# Side-chain changes in a minibinder against a viral YopX domain protein

The target was a viral YopX protein domain-containing protein. Its site lay almost entirely on β-strands, which presented a mix of aromatic, aliphatic and small polar side chains.

Target sequence: MAKEKMFTFIYKKKGDVVGAKSWFYESETEATLKAQDYMSMYEGDVVEIHHYDENAGIFTLYVSVTNKRNDIKWKEVYNAQNMFGKAFHYCQEVAENVGYKYLLFNGVVYSVNGTLNQGLCEEKDLIV

Starting minibinder, 85 residues: MELLKGFFIIKNEEDRKKVLEFIDKIPDKMIRELAKFLFERIKNAKNFSFSFEYGDLRVDIDVIETDDDGNLLLALFVTLIKEKQ

Computed backbone of the complex, before any changes:
């Protein structure tokens, strides 16, 4: 029978605690994946993953994980909204030329150096 | 007797000590440590709601944003689960 470990996830947004969840998982890897799955429910940009150390009788930090989609700010994104009907590669070239790292194309955010199959997030996931 | 119900208005460190003394009454070690861990981390939380079930116990921790004077309102309940699976 696999022994489960107790974890507590602390969700933060801009440094403020916005939620917490406790559950049992068999491994730190499983806990870390599940913690990231709940990020959108709490609207967090970081989750701290704490485990209960039975020997010490306290919770200790295992890892903090940043929501990668929440790392992209509107200021970093070239909005190609007025360029509908232009090819993706054309919009990338324009965005790169004006100095942006990211491009908003057809509701999806991309790296200016990426491809159409490498969407990073949706417009609604951008932070202010 | 496992039902603990606390409502707190937290204005200062003395009020925080009262919450910690209440938490110390929780009979399960892990639930007690979880409550302390969360209480330390929600000092500046404006709204916070947490529930966790372990064994035949349920813990609920809720922070109401503020009272009229800007003080933190905390509800901390430890209850017996009548319908545990």
């Amino acid at each position: 029978m696999a022994k489960e470990k107790m974890f507590t996830f602390i969700y933060k947004k801009k440094g403020d605690v916005v939620g917490a969840k406790s559950w049992f998982y068999e491994s730190e890897t499983e806990a870390t994946l599940k913690a990231q799955d709940y990020m959108s429910m709490y609207e967090g940009d970081v989750v701290e993953i704490h485990h209960y150390d039975e020997n010490a009788g306290i919770f200790t930090l295992y890892v903090s994980v940043t929501n990668k989609r929440n790392d992209i700010k509107w200021k970093e994104v070239y909005n190609a909204q007025n360029m509908f009907g232009k090819a993706f590669h054309y919009c990338q070239e324009v965005a790169e030329n004006v100095g942006y790292k990211y491009l908003l194309f057809n509701g999806v955010v991309y790296s200016v150096n990426g491809t159409l199959n490498q969407g990073l997030c949706e417009e609604k996931d951008l932070i202010v | 007797m496992e039902l603990l119900k606390g409502f707190f208005i937290i204005k200062n460190e003395e009020d925080r000590k009262k919450v910690l003394e209440f938490i110390d009454k929780i009979p399960d070690k892990m639930i007690r440590e979880l409550a302390k861990f969360l209480f330390e981390r929600i000092k500046n939380a404006k709204n916070f709601s947490f529930s966790f079930e372990y064994g035949d116990l349920r813990v609920d921790i809720d922070v109401i944003e503020t009272d009229d004077d800007g003080n933190l309102l905390l509800a901390l309940f430890v209850t017996l689960i009548k319908e545990k699976q």

The binder's second helix lay against target residues including Met6, Thr8, Ile10, Tyr52 and Phe59, while its second strand followed the target from Val17 to Phe24. Each round altered the best binder so far, the incumbent. All structures and outcomes were computed predictions about the interface, not measurements.

## Round 1

Binder phenylalanines 48 and 50, which together covered target Val17 and Gly19 through Ser22, were both changed to leucine. The predicted outcome for target engagement was a large loss. No reliable pose emerged, suggesting that at least one ring helped seat the strand.

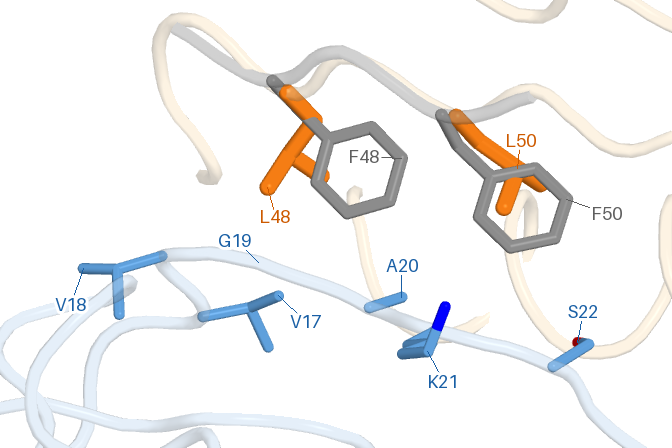
Phenylalanines 48 and 50 (gray) to leucine (orange), overlaid on the earlier pose beside target Val17 through Ser22 (blue). The close-ups each come from a single predicted structure, whose polar contacts are dashed; the text counts only contacts that most of the models share.

## Round 2

Glutamate 33 to arginine, against target Tyr52, accompanied phenylalanine 52 to valine, against target Met6, Ser22 and Phe24. Predicted binding went down. Arg33 hydrogen-bonded to target Tyr52 and the Gly57 backbone, but Val52 reached only Ser22. Lost hydrophobic packing may have outweighed the new bonds.

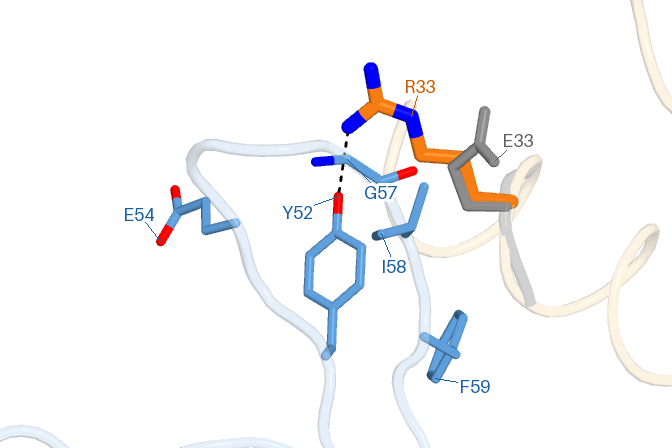
Glutamate 33 to arginine, near target Tyr52 and Gly57.

## Round 3

Phenylalanine 50 to glutamate and phenylalanine 52 to tyrosine altered neighbouring strand rings that shared target Ser22. The computed verdict was sharply reduced binding. The binder could not be placed with confidence; burying a carboxylate may have been costly, although neither change was isolated.

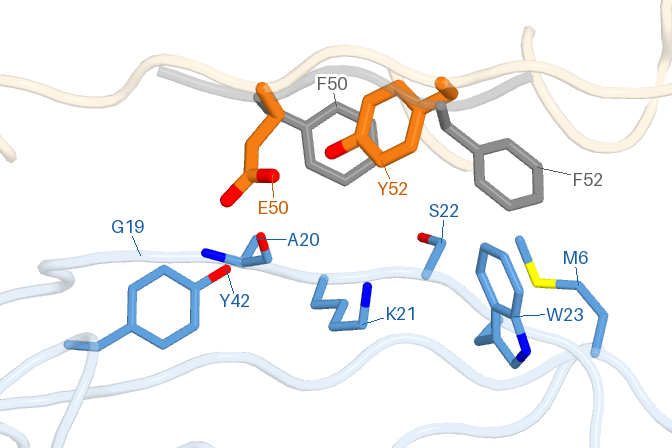
Phenylalanine 50 to glutamate and phenylalanine 52 to tyrosine, overlaid on the earlier pose near target Met6 and Ser22.

## Round 4

Alanine 45, a loop residue grazing target Val17, was changed to serine. This was predicted to destabilize the complex. Ser45 hydrogen-bonded to the Val17 backbone, perhaps without repaying the cost of stripping water from its hydroxyl.

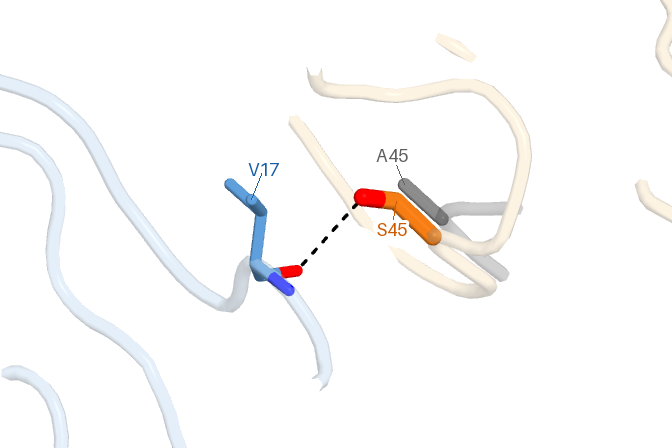
Alanine 45 to serine, beside target Val17.

## Round 5

Glutamate 33 to aspartate shortened the helix side chain resting on target Tyr52. The modelled outcome was improved engagement, and the variant became the incumbent. Asp33 hydrogen-bonded to Tyr52 and also touched target Gly57. With the charge unchanged, the shorter reach probably positioned the carboxylate better.

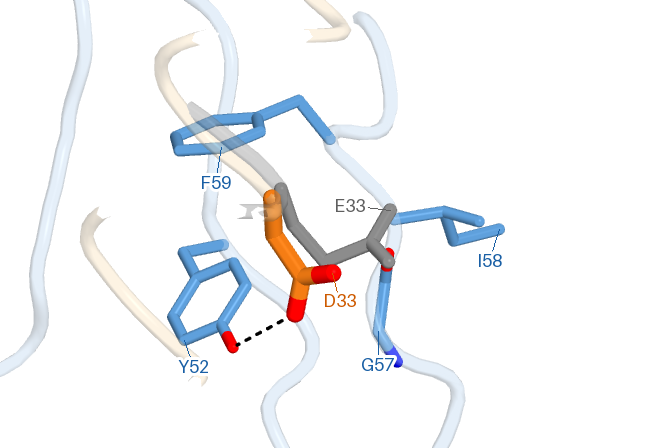
Glutamate 33 to aspartate, near target Tyr52 and Gly57.

## Round 6

Asparagine 47 to lysine, where the second strand brushed target Val18, came with valine 59 to leucine, off the interface in the third strand. Predicted binding was essentially flat, and the incumbent stayed. Neither new residue held a target contact, which probably explained the indifference.

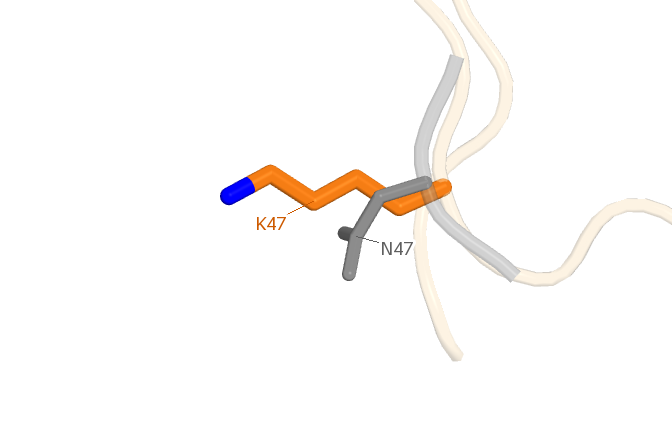
Asparagine 47 to lysine, with no target residue nearby.

## Round 7

Methionine 30 to alanine was paired with tyrosine 54 to arginine. The methionine had nestled among target Met6, Phe24 and Tyr52, and the tyrosine against Phe24. The verdict was greatly reduced predicted binding. Ala30 retained only Tyr52 and Arg54 scarcely reached Phe24, probably leaving a hydrophobic patch uncovered.

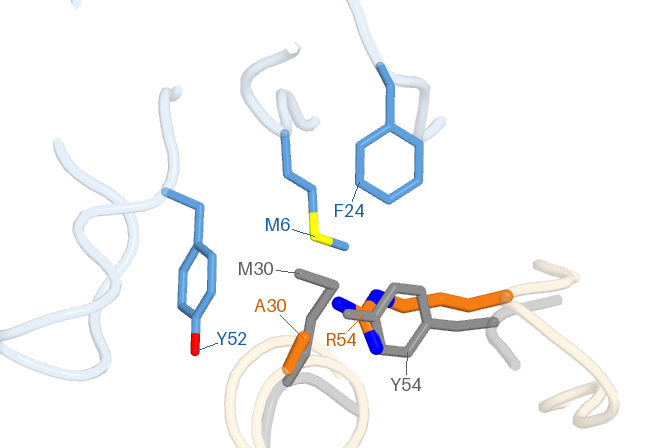
Methionine 30 to alanine and tyrosine 54 to arginine, near target Met6, Phe24 and Tyr52.

## Round 8

Aspartate 33 to threonine replaced a hydrogen-bond partner of target Tyr52, and phenylalanine 50 to valine replaced the ring over target Ala20 through Ser22. The pair strongly destabilized the modelled complex. No dependable pose remained, as in both earlier rounds that removed this ring, hinting that the strand needed it.

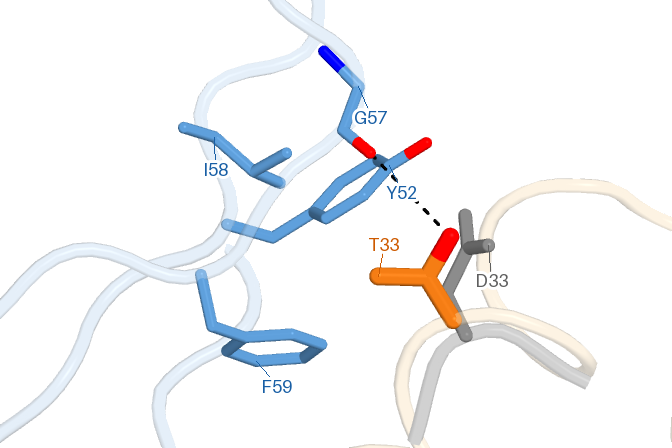
Aspartate 33 to threonine, near target Tyr52 and Gly57.

## Round 9

Aspartate 28 to glutamate, in a loop, and leucine 72 to lysine, in the fourth strand, involved residues without stable target contacts. The predicted outcome was an improvement, and both were carried forward. Neither new residue engaged the target, although binder Arg41 gained a salt bridge to target Glu48 while approaching the like-charged Lys12. The contacts did not clearly explain the gain.

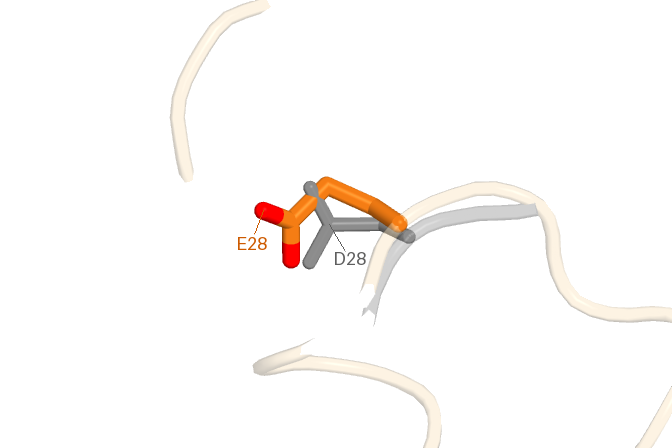
Aspartate 28 to glutamate, with no target residue nearby.

## Round 10

Leucine 34 to alanine trimmed a helix residue lying on target Met6, Thr8 and Phe59. Predicted binding fell steeply. Ala34 touched only Phe59, so the lone methyl group probably left a cavity in the middle of the interface.

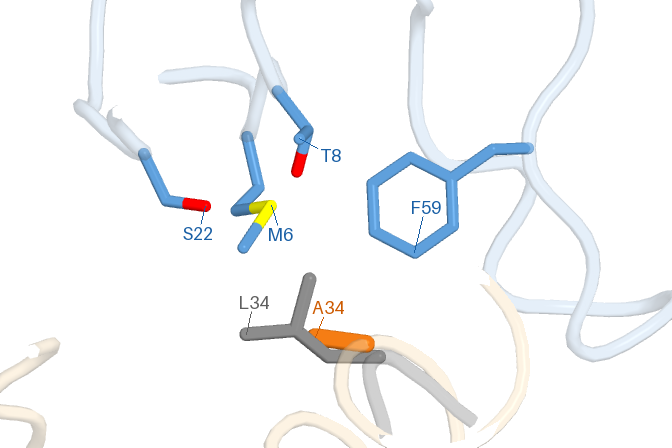
Leucine 34 to alanine, near target Met6, Thr8 and Phe59.

## Round 11

Leucine 34 to methionine, in the same pocket, accompanied arginine 41 to tyrosine, replacing a polar partner of target Glu48 and His50. The computed verdict was reduced binding. Met34 traded target Thr8 for Ser22, while Tyr41 lay against target Ile10, Lys12 and Val17 and hydrogen-bonded to Glu48 and His50. A poorer fit of unbranched methionine was one possible cause.

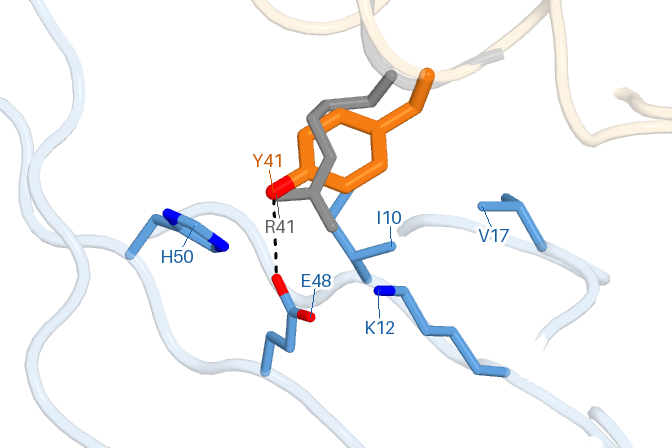
Arginine 41 to tyrosine, near target Ile10, Glu48 and His50.

## Round 12

Aspartate 33 to glutamate, at target Tyr52 and Gly57, was combined with alanine 45 to isoleucine, at the edge of target Val17. Together they were predicted to destabilize the complex. Ile45 settled against target Val17 and Val18, but binder residues 29 and 33 lost their hydrogen bonds to the target, which plausibly mattered more.

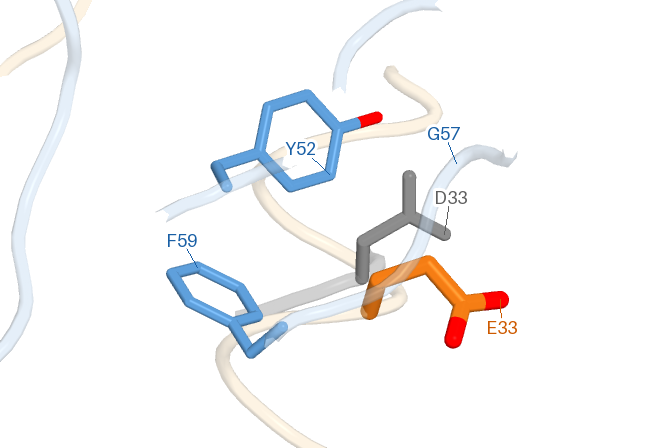
Aspartate 33 to glutamate, near target Tyr52, Gly57 and Phe59.

## Round 13

Phenylalanine 37 to tyrosine altered a helix ring contacting target Thr8, Ile10, His50 and Phe59, while arginine 41 to histidine replaced the partner of target Glu48. The outcome was a large loss of modelled engagement. Tyr37 hydrogen-bonded to His50 but left Thr8 and Ile10, and His41 touched only Ile10. The added hydroxyl may have displaced the ring.

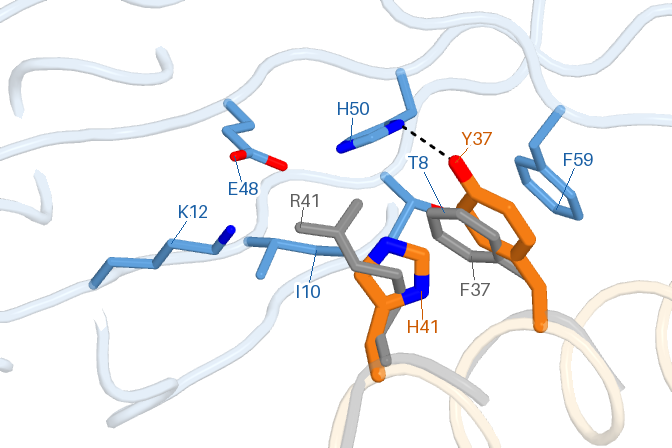
Phenylalanine 37 to tyrosine and arginine 41 to histidine, near target Thr8, Ile10 and His50.

## Round 14

Aspartate 33, hydrogen-bonded to target Tyr52, was changed to glutamate alone. Predicted binding dropped. Glu33 touched Tyr52 without that bond, and binder Lys29 lost its bonds to Tyr52 and the target's Glu54 backbone. One extra methylene apparently disturbed a small polar network.

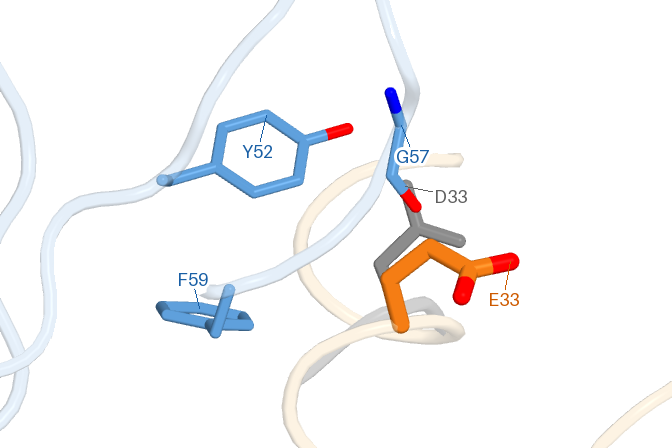
Aspartate 33 to glutamate, beside target Tyr52 and Gly57.

## Round 15

Phenylalanine 48 to leucine and phenylalanine 50 to tyrosine revisited the rings over target Val17 and Gly19 through Ser22. The verdict was roughly unchanged predicted binding, and neither was kept. Leu48 touched only Gly19, while Tyr50 preserved its packing and hydrogen-bonded to Ser22. Binder residues 44 and 45 gained contacts with Val17 and Arg41 lost its salt bridge, so gains and losses may have cancelled.

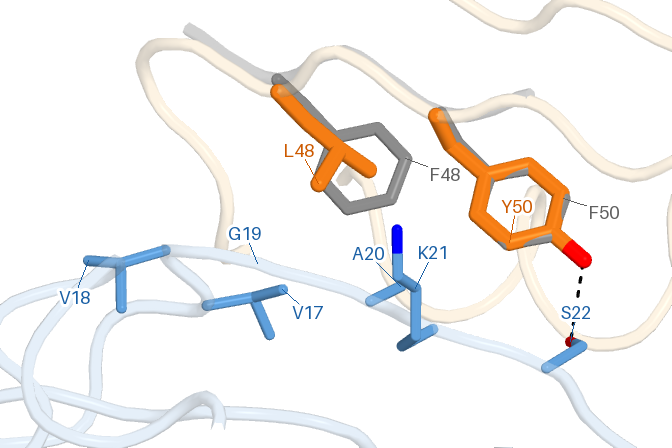
Phenylalanine 48 to leucine and phenylalanine 50 to tyrosine, along target Val17 through Ser22.

## Round 16

Lysine 29 to glycine and arginine 41 to alanine replaced helix residues bonded to target Tyr52 and Glu54, and to target Glu48 and His50, respectively. The modelled complex was about as stable, and the incumbent stayed. Both new residues only skimmed the target. The lost bonds may have been worth little, or been offset by relieved repulsion from target Lys12.

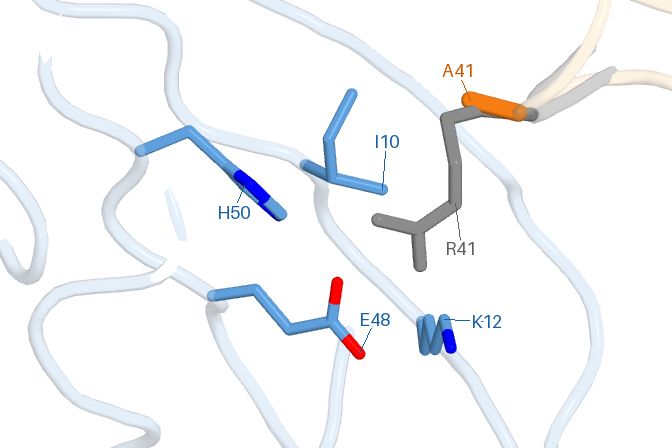
Arginine 41 to alanine, near target Lys12, Glu48 and His50.

## Round 17

Methionine 30 to alanine, among target Met6, Phe24 and Tyr52, came with aspartate 33 to glutamate, also at Tyr52. The predicted outcome was a large loss. Both new residues touched only Tyr52, and binder Lys29 again lost its hydrogen bonds. Missing hydrophobic cover probably compounded the glutamate penalty.

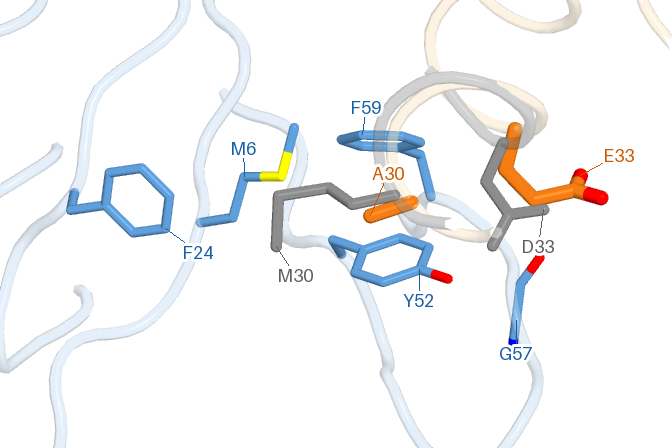
Methionine 30 to alanine and aspartate 33 to glutamate, near target Met6, Phe24 and Tyr52.

## Round 18

Arginine 41 to alanine, beside target Lys12, Glu48 and His50, joined phenylalanine 50 to tyrosine, over target Ala20 through Ser22. Predicted binding went up, making this variant the incumbent. Tyr50 kept its packing and hydrogen-bonded to Ser22, while Ala41 shed both its polar bonds and the nearby like charge. Either change could have contributed; the contrast with round 15 might also reflect retaining binder Phe48.

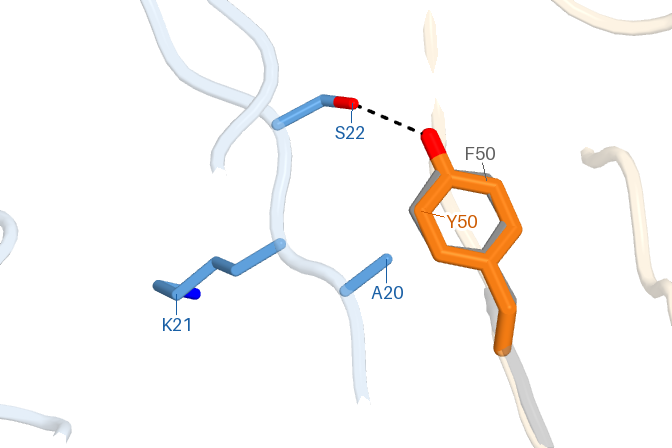
Phenylalanine 50 to tyrosine, against target Ala20, Lys21 and Ser22.

## Round 19

Leucine 34 to glutamate, on target Met6, Thr8 and Phe59, accompanied isoleucine 42 to threonine, in marginal contact with target Val17. The computed verdict was much weaker binding. Glu34 kept those neighbours and hydrogen-bonded to target Thr8 and Ser22, while Thr42 remained peripheral. Burying a charge probably cost more than the bonds returned.

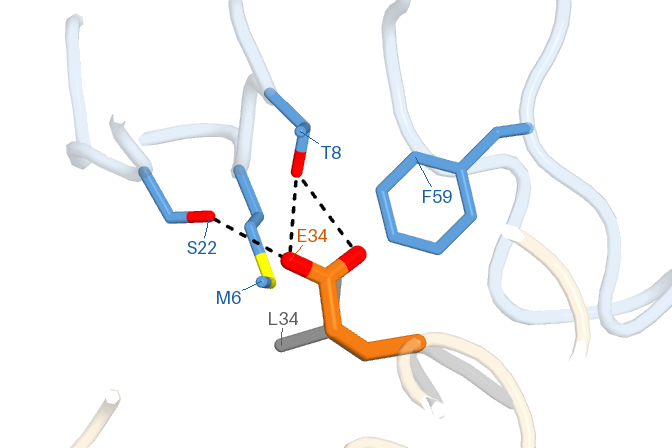
Leucine 34 to glutamate, near target Met6, Thr8, Ser22 and Phe59.

## Final design

The best design came from round 18, with a confidently modelled interface and far better predicted binding than the start. It carried aspartate 28 to glutamate, glutamate 33 to aspartate, arginine 41 to alanine, phenylalanine 50 to tyrosine and leucine 72 to lysine.

Final sequence: MELLKGFFIIKNEEDRKKVLEFIDKIPEKMIRDLAKFLFEAIKNAKNFSYSFEYGDLRVDIDVIETDDDGNKLLALFVTLIKEKQ

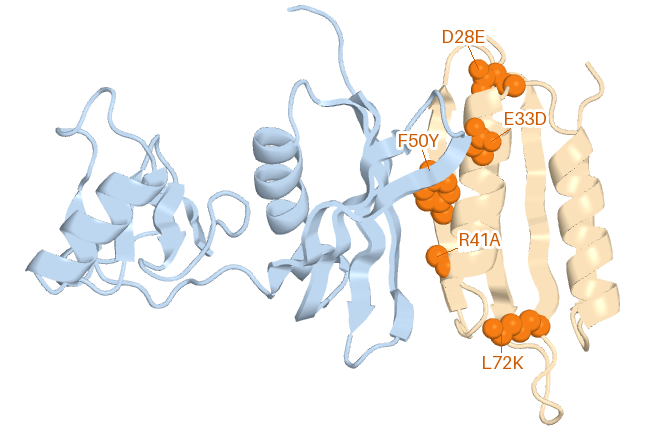
The final complex, with the target pale blue, the binder pale orange and side chains differing from the start as orange spheres.

## What the predictions favored

The predictions favored a hydrophobic helix face, with binder Met30, Leu34 and Phe37 covering target Met6, Thr8, Ile10, Phe24 and Phe59. Beside it they favored aromatic rings at binder strand positions 48, 50, 52 and 54, although 48 tolerated leucine alongside Tyr50. Among these positions, only 34 was tested alone.

The preferred polar groups added hydrogen bonds while preserving packing: a short aspartate at 33 for target Tyr52 and, less certainly, tyrosine at 50 for target Ser22. Binder position 41 needed neither bulk nor a salt bridge.

The predictions disfavored designs that shrank binder residue 30, 34 or 52, removed the ring at 50, buried a charge at 34, lengthened Asp33, or added a hydroxyl at 37 or 45. Extra hydrogen bonds did not rescue designs that disturbed the hydrophobic centre.